Student: What is the starting design, and how does it sit on its target?

Tutor: It is a 90-residue helical minibinder against the low molecular weight protein arginine phosphatase of a Syntrophomonadaceae bacterium. The structures and outcomes are all computed, with no measured affinities behind them.

Student: Here is the target: MKKIVFICTGNTCRSPMAKGIMDNILREKYPLLKEQIEIETAGLMVFNGAPASAGAIRVMEEVGVDLLTHEAQMVSQEMLDSAEWILAMTKGHKDYLSEQFHQPQGLYTLYELVGEEKDILDPFGGEEEIYRECREELEGVIIRIIDVLNAEIK

And the starting binder: MSKVEKLIEKVQELQKEQEKFLEKVKDVKLTLKDKLMIESIRESLDGYLNALLINQSQEEADKYKGKIEEFFKIKAEREEIIKKKLEEQQ

This is the structural model for those sequences.
């Protein structure tokens, strides 16, 4: 079982969206790979079980992902130690993880994993279309991440 | 006014106070930790407000009341620290 952890700031937007997107693609196109993958999400600064953001809920509902039951959780050293891939949305998140936690292994931004230097910017405060653009960007990069993952497991 | 409505108004007030605070400190050089804390505060207030608006039941209000009160204390503590940094830079 390969554990993947998506990390953003509050665990209310980008990381739950990323998990929902990855679950959808795996379920639809890679059902055998899905059985080998455990996906968690967490945040760097989390307030006790905060729900997902309204924008994230709405744009993920458009693609059949229900975030209404999501509860934000704080990242822990134990979670990072057990993860094979720690996938941060931004370089800033990655730097914070490296500075605040002991020797995180398999730590990348999403784009680094596919050979690029780029951040998934926070859609918070924007109109619904900004959240949809974020979802579409995540869809694009996560498909490529799954290709990497599928090649490694074979 | 119902318990749920009072809680919704409190969250909306905190959102307005947060935005005014952010304008006040937009030129302050903040640590990465402070920046992440401010970002998380904004996102969490949105999430709590949306949850309360979707389901305005007494049960939903009771679920979040303690979390929101704790959140308010932490927000106030962090903002006071940042205000002191602003005063020291002037």
């Amino acid at each position: 079982m390969k554990k993947i952890v998506f990390i953003c700031t509050g665990n209310t937007c980008r990381s739950p969206m990323a998990k929902g997107i990855m679950d959808n693609i795996l379920r639809e196109k890679y059902p055998l790979l899905k059985e080998q993958i455990e996906i968690e999400t967490a945040g760097l600064m989390v307030f006790n079980g905060a729900p997902a953001s309204a924008g994230a809920i709405r744009v993920m509902e458009e693609v059949g992902v229900d975030l209404l039951t999501h509860e934000a959780q704080m990242v822990s050293q134990e979670m990072l130690d057990s993860a094979e891939w720690i996938l941060a949305m931004t370089k800033g998140h990655k730097d914070y993880l490296s500075e605040q936690f002991h020797q995180p292994q398999g730590l990348y931004t999403l784009y680094e994993l596919v050979g690029e230097e780029k951040d998934i910017l926070d859609p918070f405060g924007g109109e619904e279309e900004i959240y949809r653009e974020c979802r579409e960007e995540l869809e694009g990069v996560i498909i490529r991440i799954i290709d990497v993952l599928n090649a490694e497991i074979k | 006014m119902s318990k749920v409505e009072k809680l919704i108004e409190k969250v909306q007030e905190l959102q307005k106070e947060q935005e005014k605070f952010l304008e006040k400190v937009k030129d302050v050089k903040l640590t990465l930790k402070d920046k992440l804390m401010i970002e998380s505060i904004r996102e969490s207030l949105d999430g709590y407000l949306n949850a309360l608006l979707i389901n305005q039941s007494q049960e939903e209000a009771d679920k979040y009341k303690g979390k929101i009160e704790e959140f308010f204390k932490i927000k106030a503590e962090r903002e006071e620290i940042i205000k002191k940094k602003l005063e020291e830079q002037q």

Which parts meet?

Tutor: The binder's second helix lies across the target's loops, from Leu36 beside target Tyr96 to Asn50 beside target Ala54. Its third helix helps surround target Phe47. Each trial is compared with the reference, the best design so far.

Student: What does the binder mutation Lys67→Ile do?

Tutor: The modelled interface deteriorates. Lysine, on the third helix, rests against target Asn48, while isoleucine hardly reaches it. A shorter, nonpolar side chain probably suits this polar spot less well.

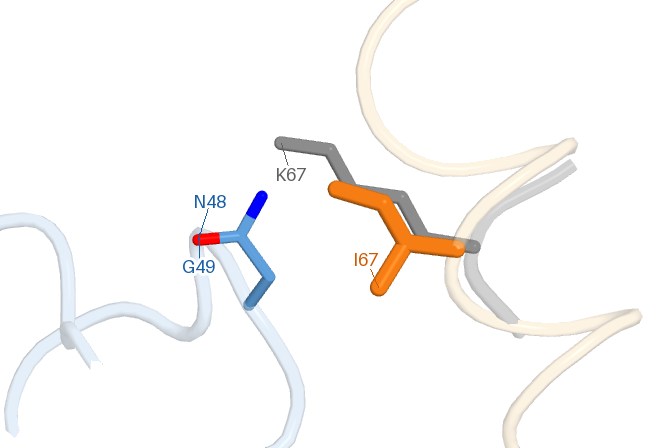
Lys67→Ile near target Asn48 and Gly49, with the old side chain gray, the new one orange and target residues blue. Each close-up shows one of several predicted models, with close polar atoms joined by dashes; the description keeps to bonds found in a majority of the models.

Student: And Ile54→Arg, on the second helix?

Tutor: The modelled interface is essentially unchanged. Arginine lies against target Leu68, which isoleucine only grazes, but the extra reach brings no clear benefit. The starting design remains the reference.

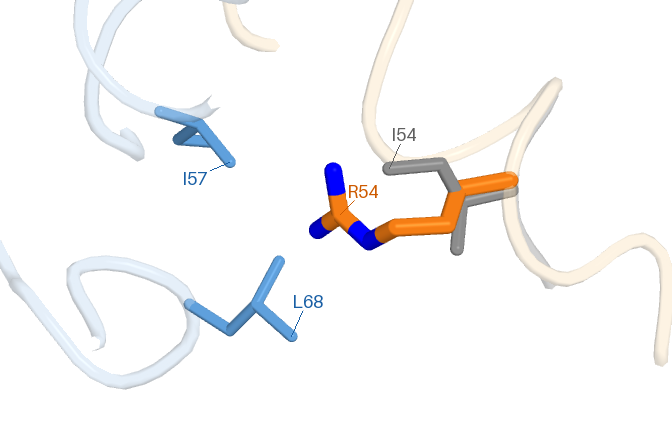
Ile54→Arg with target Ile57 and Leu68.

Student: What about Leu36→Trp?

Tutor: The modelled interface improves greatly, making this the new reference. Leucine touches target Thr9, Leu44 and Tyr96. Tryptophan keeps those and adds Met45, Gly92 and His93, so its broad ring seems to fill a recess that leucine leaves partly empty. That apparently outweighs losses elsewhere: binder Leu32 leaves target Tyr96, binder Tyr64 leaves target Pro51, and binder Glu39 loses its hydrogen bond to target Thr9.

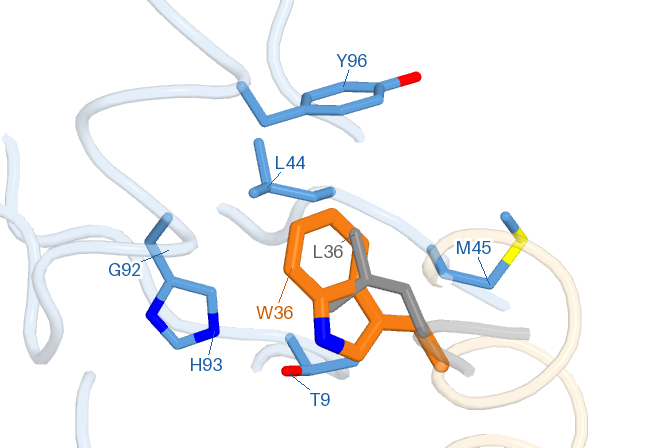
Leu36→Trp among target Thr9, Leu44, Met45, Gly92, His93 and Tyr96.

Student: How do Ser40→Asn, Ile54→Lys and Arg78→Leu fare together?

Tutor: They make the modelled interface deteriorate sharply. In the second helix, Asn40 retains serine's hydrogen bond to the backbone of target Met45 but stops packing against that residue. Binder Lys54 gains a salt bridge to target Glu61, while the reference's bridge from binder Lys67 to target Glu71 disappears. Position 78 has no lasting contact either way. Asparagine may be too bulky here, but the mutations cannot be judged separately.

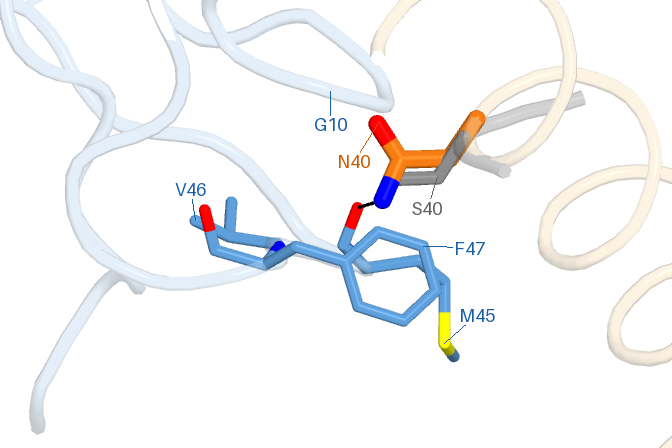
Ser40→Asn with target Gly10, Met45, Val46 and Phe47.

Student: What happens with Glu43→Asp, Ser44→Asn and Phe71→Trp?

Tutor: Here too the modelled interface deteriorates greatly. The shorter Asp43 loses glutamate's hydrogen bond to target Thr12 yet stays near the like charge of target Asp122. Binder Asn44 settles against target Ala50, and Trp71 still meets target Phe47. Elsewhere, binder Trp36 loses target Met45, binder Ile41 loses target Phe47, and the Lys67 bridge breaks. Keeping a repulsion while losing a hydrogen bond looks costly, though any of these mutations could contribute.

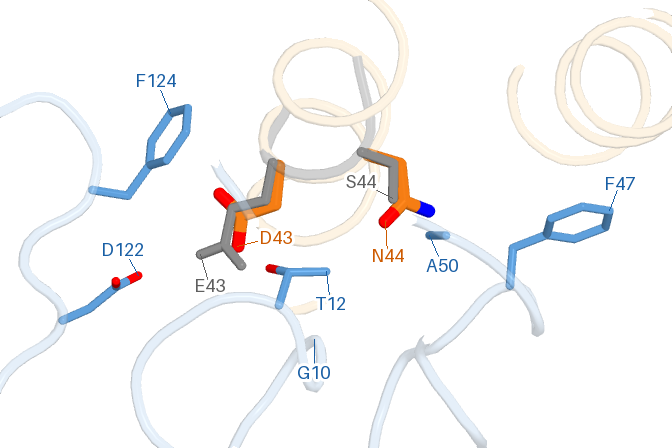
Glu43→Asp and Ser44→Asn with target Thr12, Phe47, Ala50, Asp122 and Phe124.

Student: How does Ile54→Arg do with Trp36 in place?

Tutor: It leaves the modelled interface about level. Arginine now forms a salt bridge with target Glu61 besides touching Leu68, and binder Glu39 regains its bond to target Thr9. These gains do not explain the flat result, and the reference keeps isoleucine.

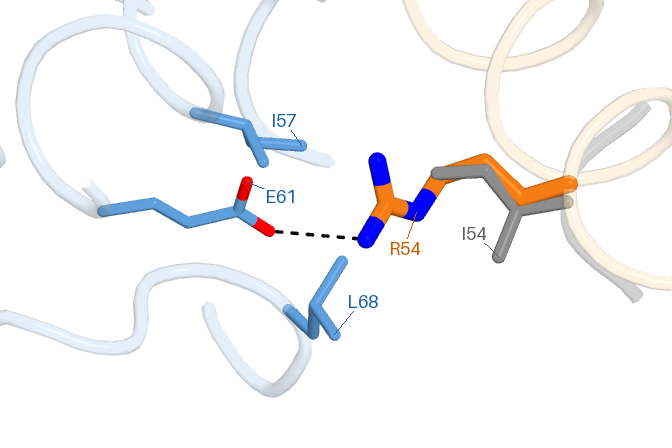
Ile54→Arg with target Ile57, Glu61 and Leu68.

Student: And Lys33→Tyr, in the same helix?

Tutor: With tyrosine, the modelled interface deteriorates. Both side chains lie against target Met45, but binder Trp36 now loses its contact with that methionine, even as binder Tyr64 recovers target Pro51. The new ring may disturb the tryptophan's fit.

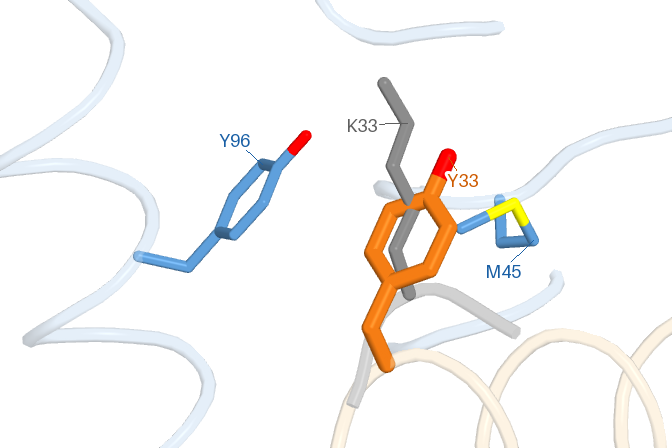
Lys33→Tyr beside target Met45 and Tyr96.

Student: What does Phe71→Lys do on the third helix?

Tutor: A large deterioration of the modelled interface follows. Lysine still touches target Phe47, but it puts a charge where one nonpolar ring met another, which is probably unfavorable. The bridge from binder Lys67 to target Glu71 also goes.

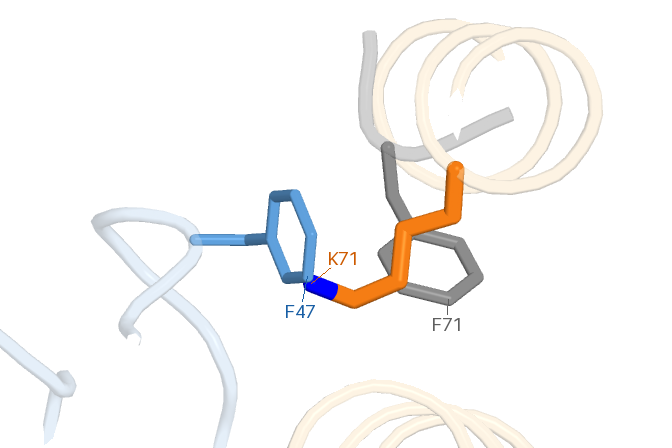
Phe71→Lys against target Phe47.

Student: And Phe71→Ser?

Tutor: The modelled interface deteriorates, though less than with lysine. Serine also touches target Phe47, but likely offers too little nonpolar surface. The Lys67 bridge is lost, while binder Ser44 and Tyr64 gain contact with target Phe47 and Pro51, respectively.

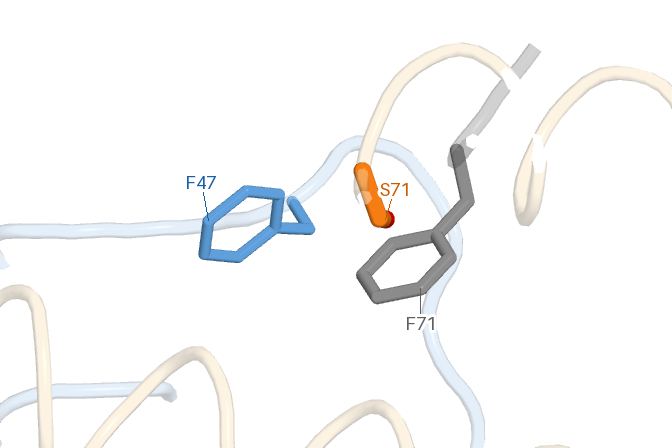
Phe71→Ser against target Phe47.

Student: What comes of Ser40→Gly?

Tutor: This trial makes the modelled interface deteriorate severely. Serine hydrogen-bonds to the backbone of target Met45 and nestles against Met45 and Phe47. Glycine loses the bond, scarcely brushes either residue, and may loosen the helix. Binder Tyr64 regains target Pro51, but the Lys67 bridge breaks. Together with the asparagine trial, this suggests a snug site for a small polar side chain.

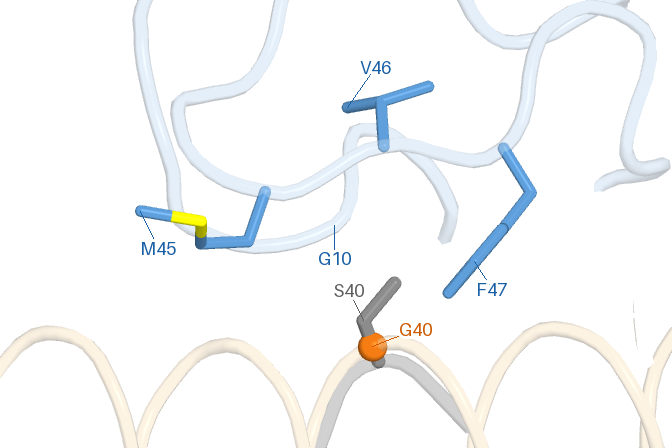
Ser40→Gly with target Gly10, Met45, Val46 and Phe47.

Student: How about Phe71→Leu?

Tutor: The modelled interface improves, and leucine joins Trp36 in the reference. It keeps the contact with target Phe47. The Ser44 and Tyr64 gains and the lost Lys67 bridge match the serine trial, so they cannot explain the opposite outcome. Leucine plausibly supplies the nonpolar surface that serine lacks while fitting more easily than phenylalanine.

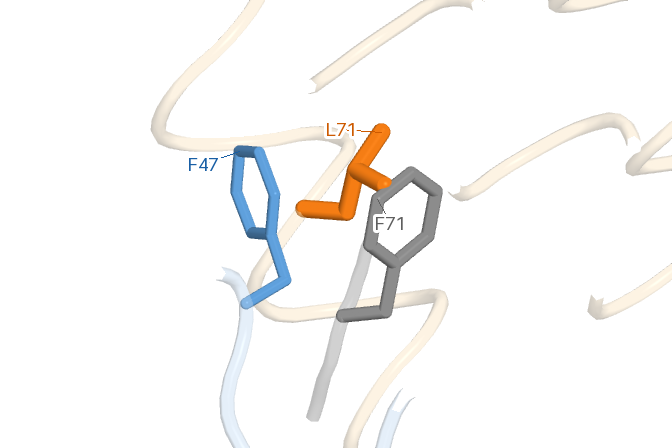
Phe71→Leu against target Phe47.

Student: What about Arg42→Gly, Lys67→Arg and Leu71→Arg together?

Tutor: The modelled interface deteriorates so far that no reliable placement of the binder emerges. In the reference, these positions touch target Phe124, Gly49 and Phe47, respectively. A charge at binder position 71 recalls the lysine trial, and glycine removes the side chain at 42, but there are no dependable new contacts to interpret.

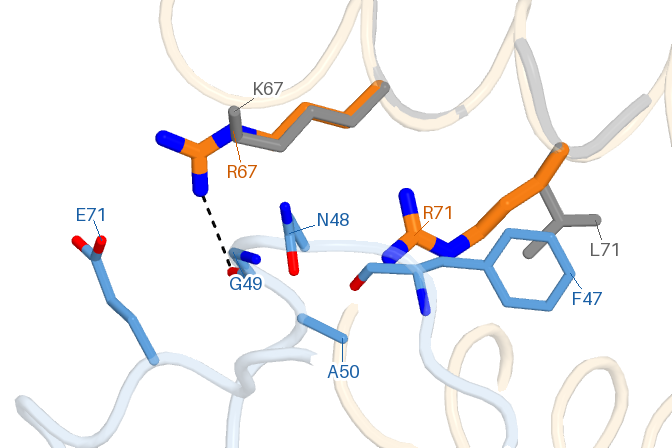
Lys67→Arg and Leu71→Arg near target Phe47, Asn48, Gly49, Ala50 and Glu71.

Student: And the combination of Ile54→Arg, Glu60→Met and Ile74→Thr?

Tutor: This time the modelled interface improves, and all three enter the reference. Arg54 bridges to target Glu61 and lies against Leu68, which isoleucine merely skimmed. On the third helix, Thr74 keeps isoleucine's contact with target Phe47, and position 60 makes no persistent contact before or after. Binder Lys63 gains a salt bridge to target Glu71. Arg54 alone made no clear difference in earlier references, so no single mutation can take the credit.

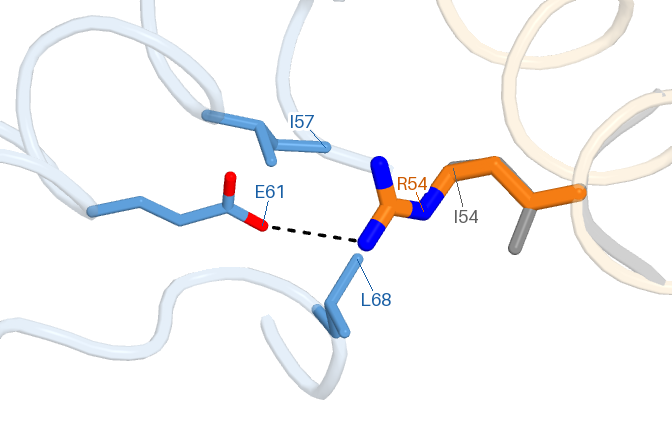
Ile54→Arg with target Ile57, Glu61 and Leu68.

Student: What does Lys24→Glu do in the first helix?

Tutor: The modelled interface stays much the same, and the mutation is not kept. Neither side chain holds a contact with the target, which probably explains why reversing the charge matters little.

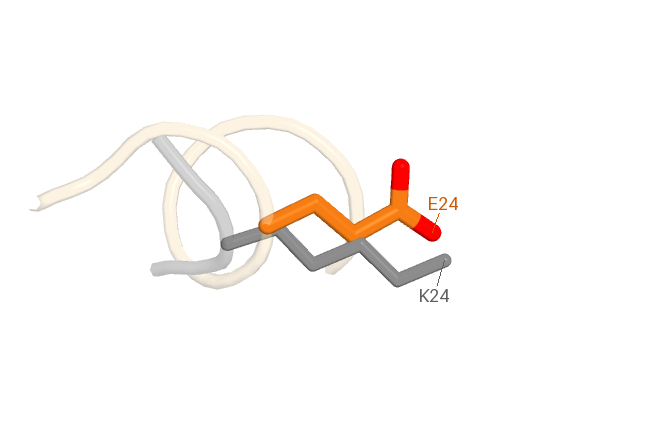
Lys24→Glu, with no target residue close enough to be drawn.

Student: And Ser2→Thr, Ile41→Thr and Leu86→Lys?

Tutor: Under these mutations the modelled interface deteriorates. Binder positions 2 and 86, near the chain's ends, have no stable target contact in either form. Thr41, in the second helix, still touches target Phe47, but is smaller and more polar than isoleucine. That is a plausible cause, although the trial does not isolate it.

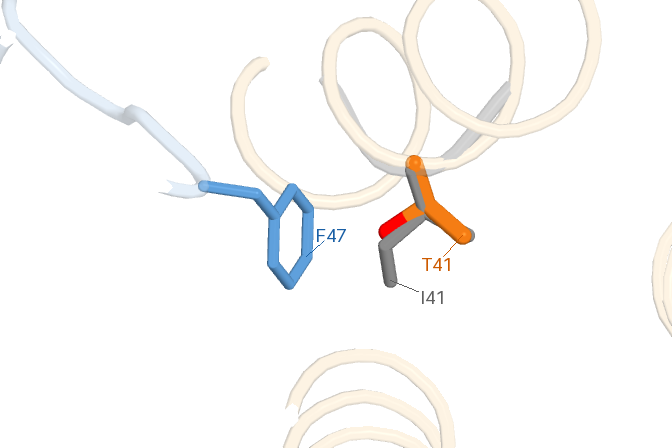
Ile41→Thr against target Phe47.

Student: Which design is best overall?

Tutor: The one carrying Leu36→Trp, Ile54→Arg, Glu60→Met, Phe71→Leu and Ile74→Thr. Its modelled interface is confidently predicted and greatly improved over the start.

Its sequence is: MSKVEKLIEKVQELQKEQEKFLEKVKDVKLTLKDKWMIESIRESLDGYLNALLRNQSQEMADKYKGKIEELFKTKAEREEIIKKKLEEQQ

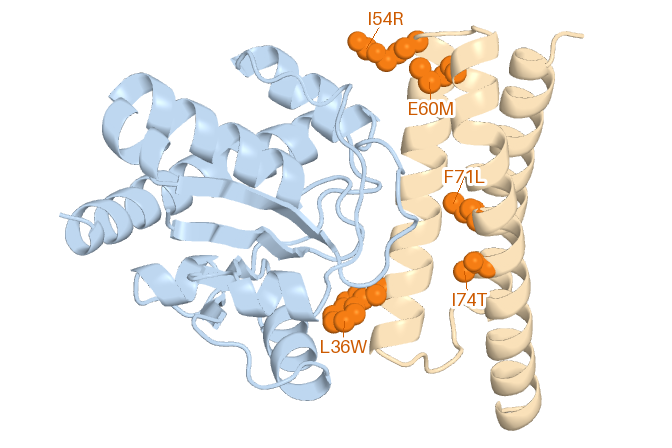
The whole final complex, with the target pale blue, the binder pale orange and side chains that differ from the start as orange spheres.

Student: So what does this target want from a binder?

Tutor: The predictions favor a large aromatic side chain at binder position 36, filling the recess lined by target Thr9, Leu44, Met45, Gly92, His93 and Tyr96. They favor serine at 40, bonded to the target's Met45 backbone, and nonpolar cover for target Phe47, with leucine at 71 and probably isoleucine at 41. Less certainly, they support keeping binder Glu43 within reach of target Thr12 and binder Arg42 against target Phe124. Salt bridges to target Glu61 and Glu71 appear in the best design, but gaining or losing one does not reliably track the outcome. The choices to avoid, in these predictions, are glycine at binder position 40, a positive charge or a small polar residue at 71, tyrosine at 33 and isoleucine at 67.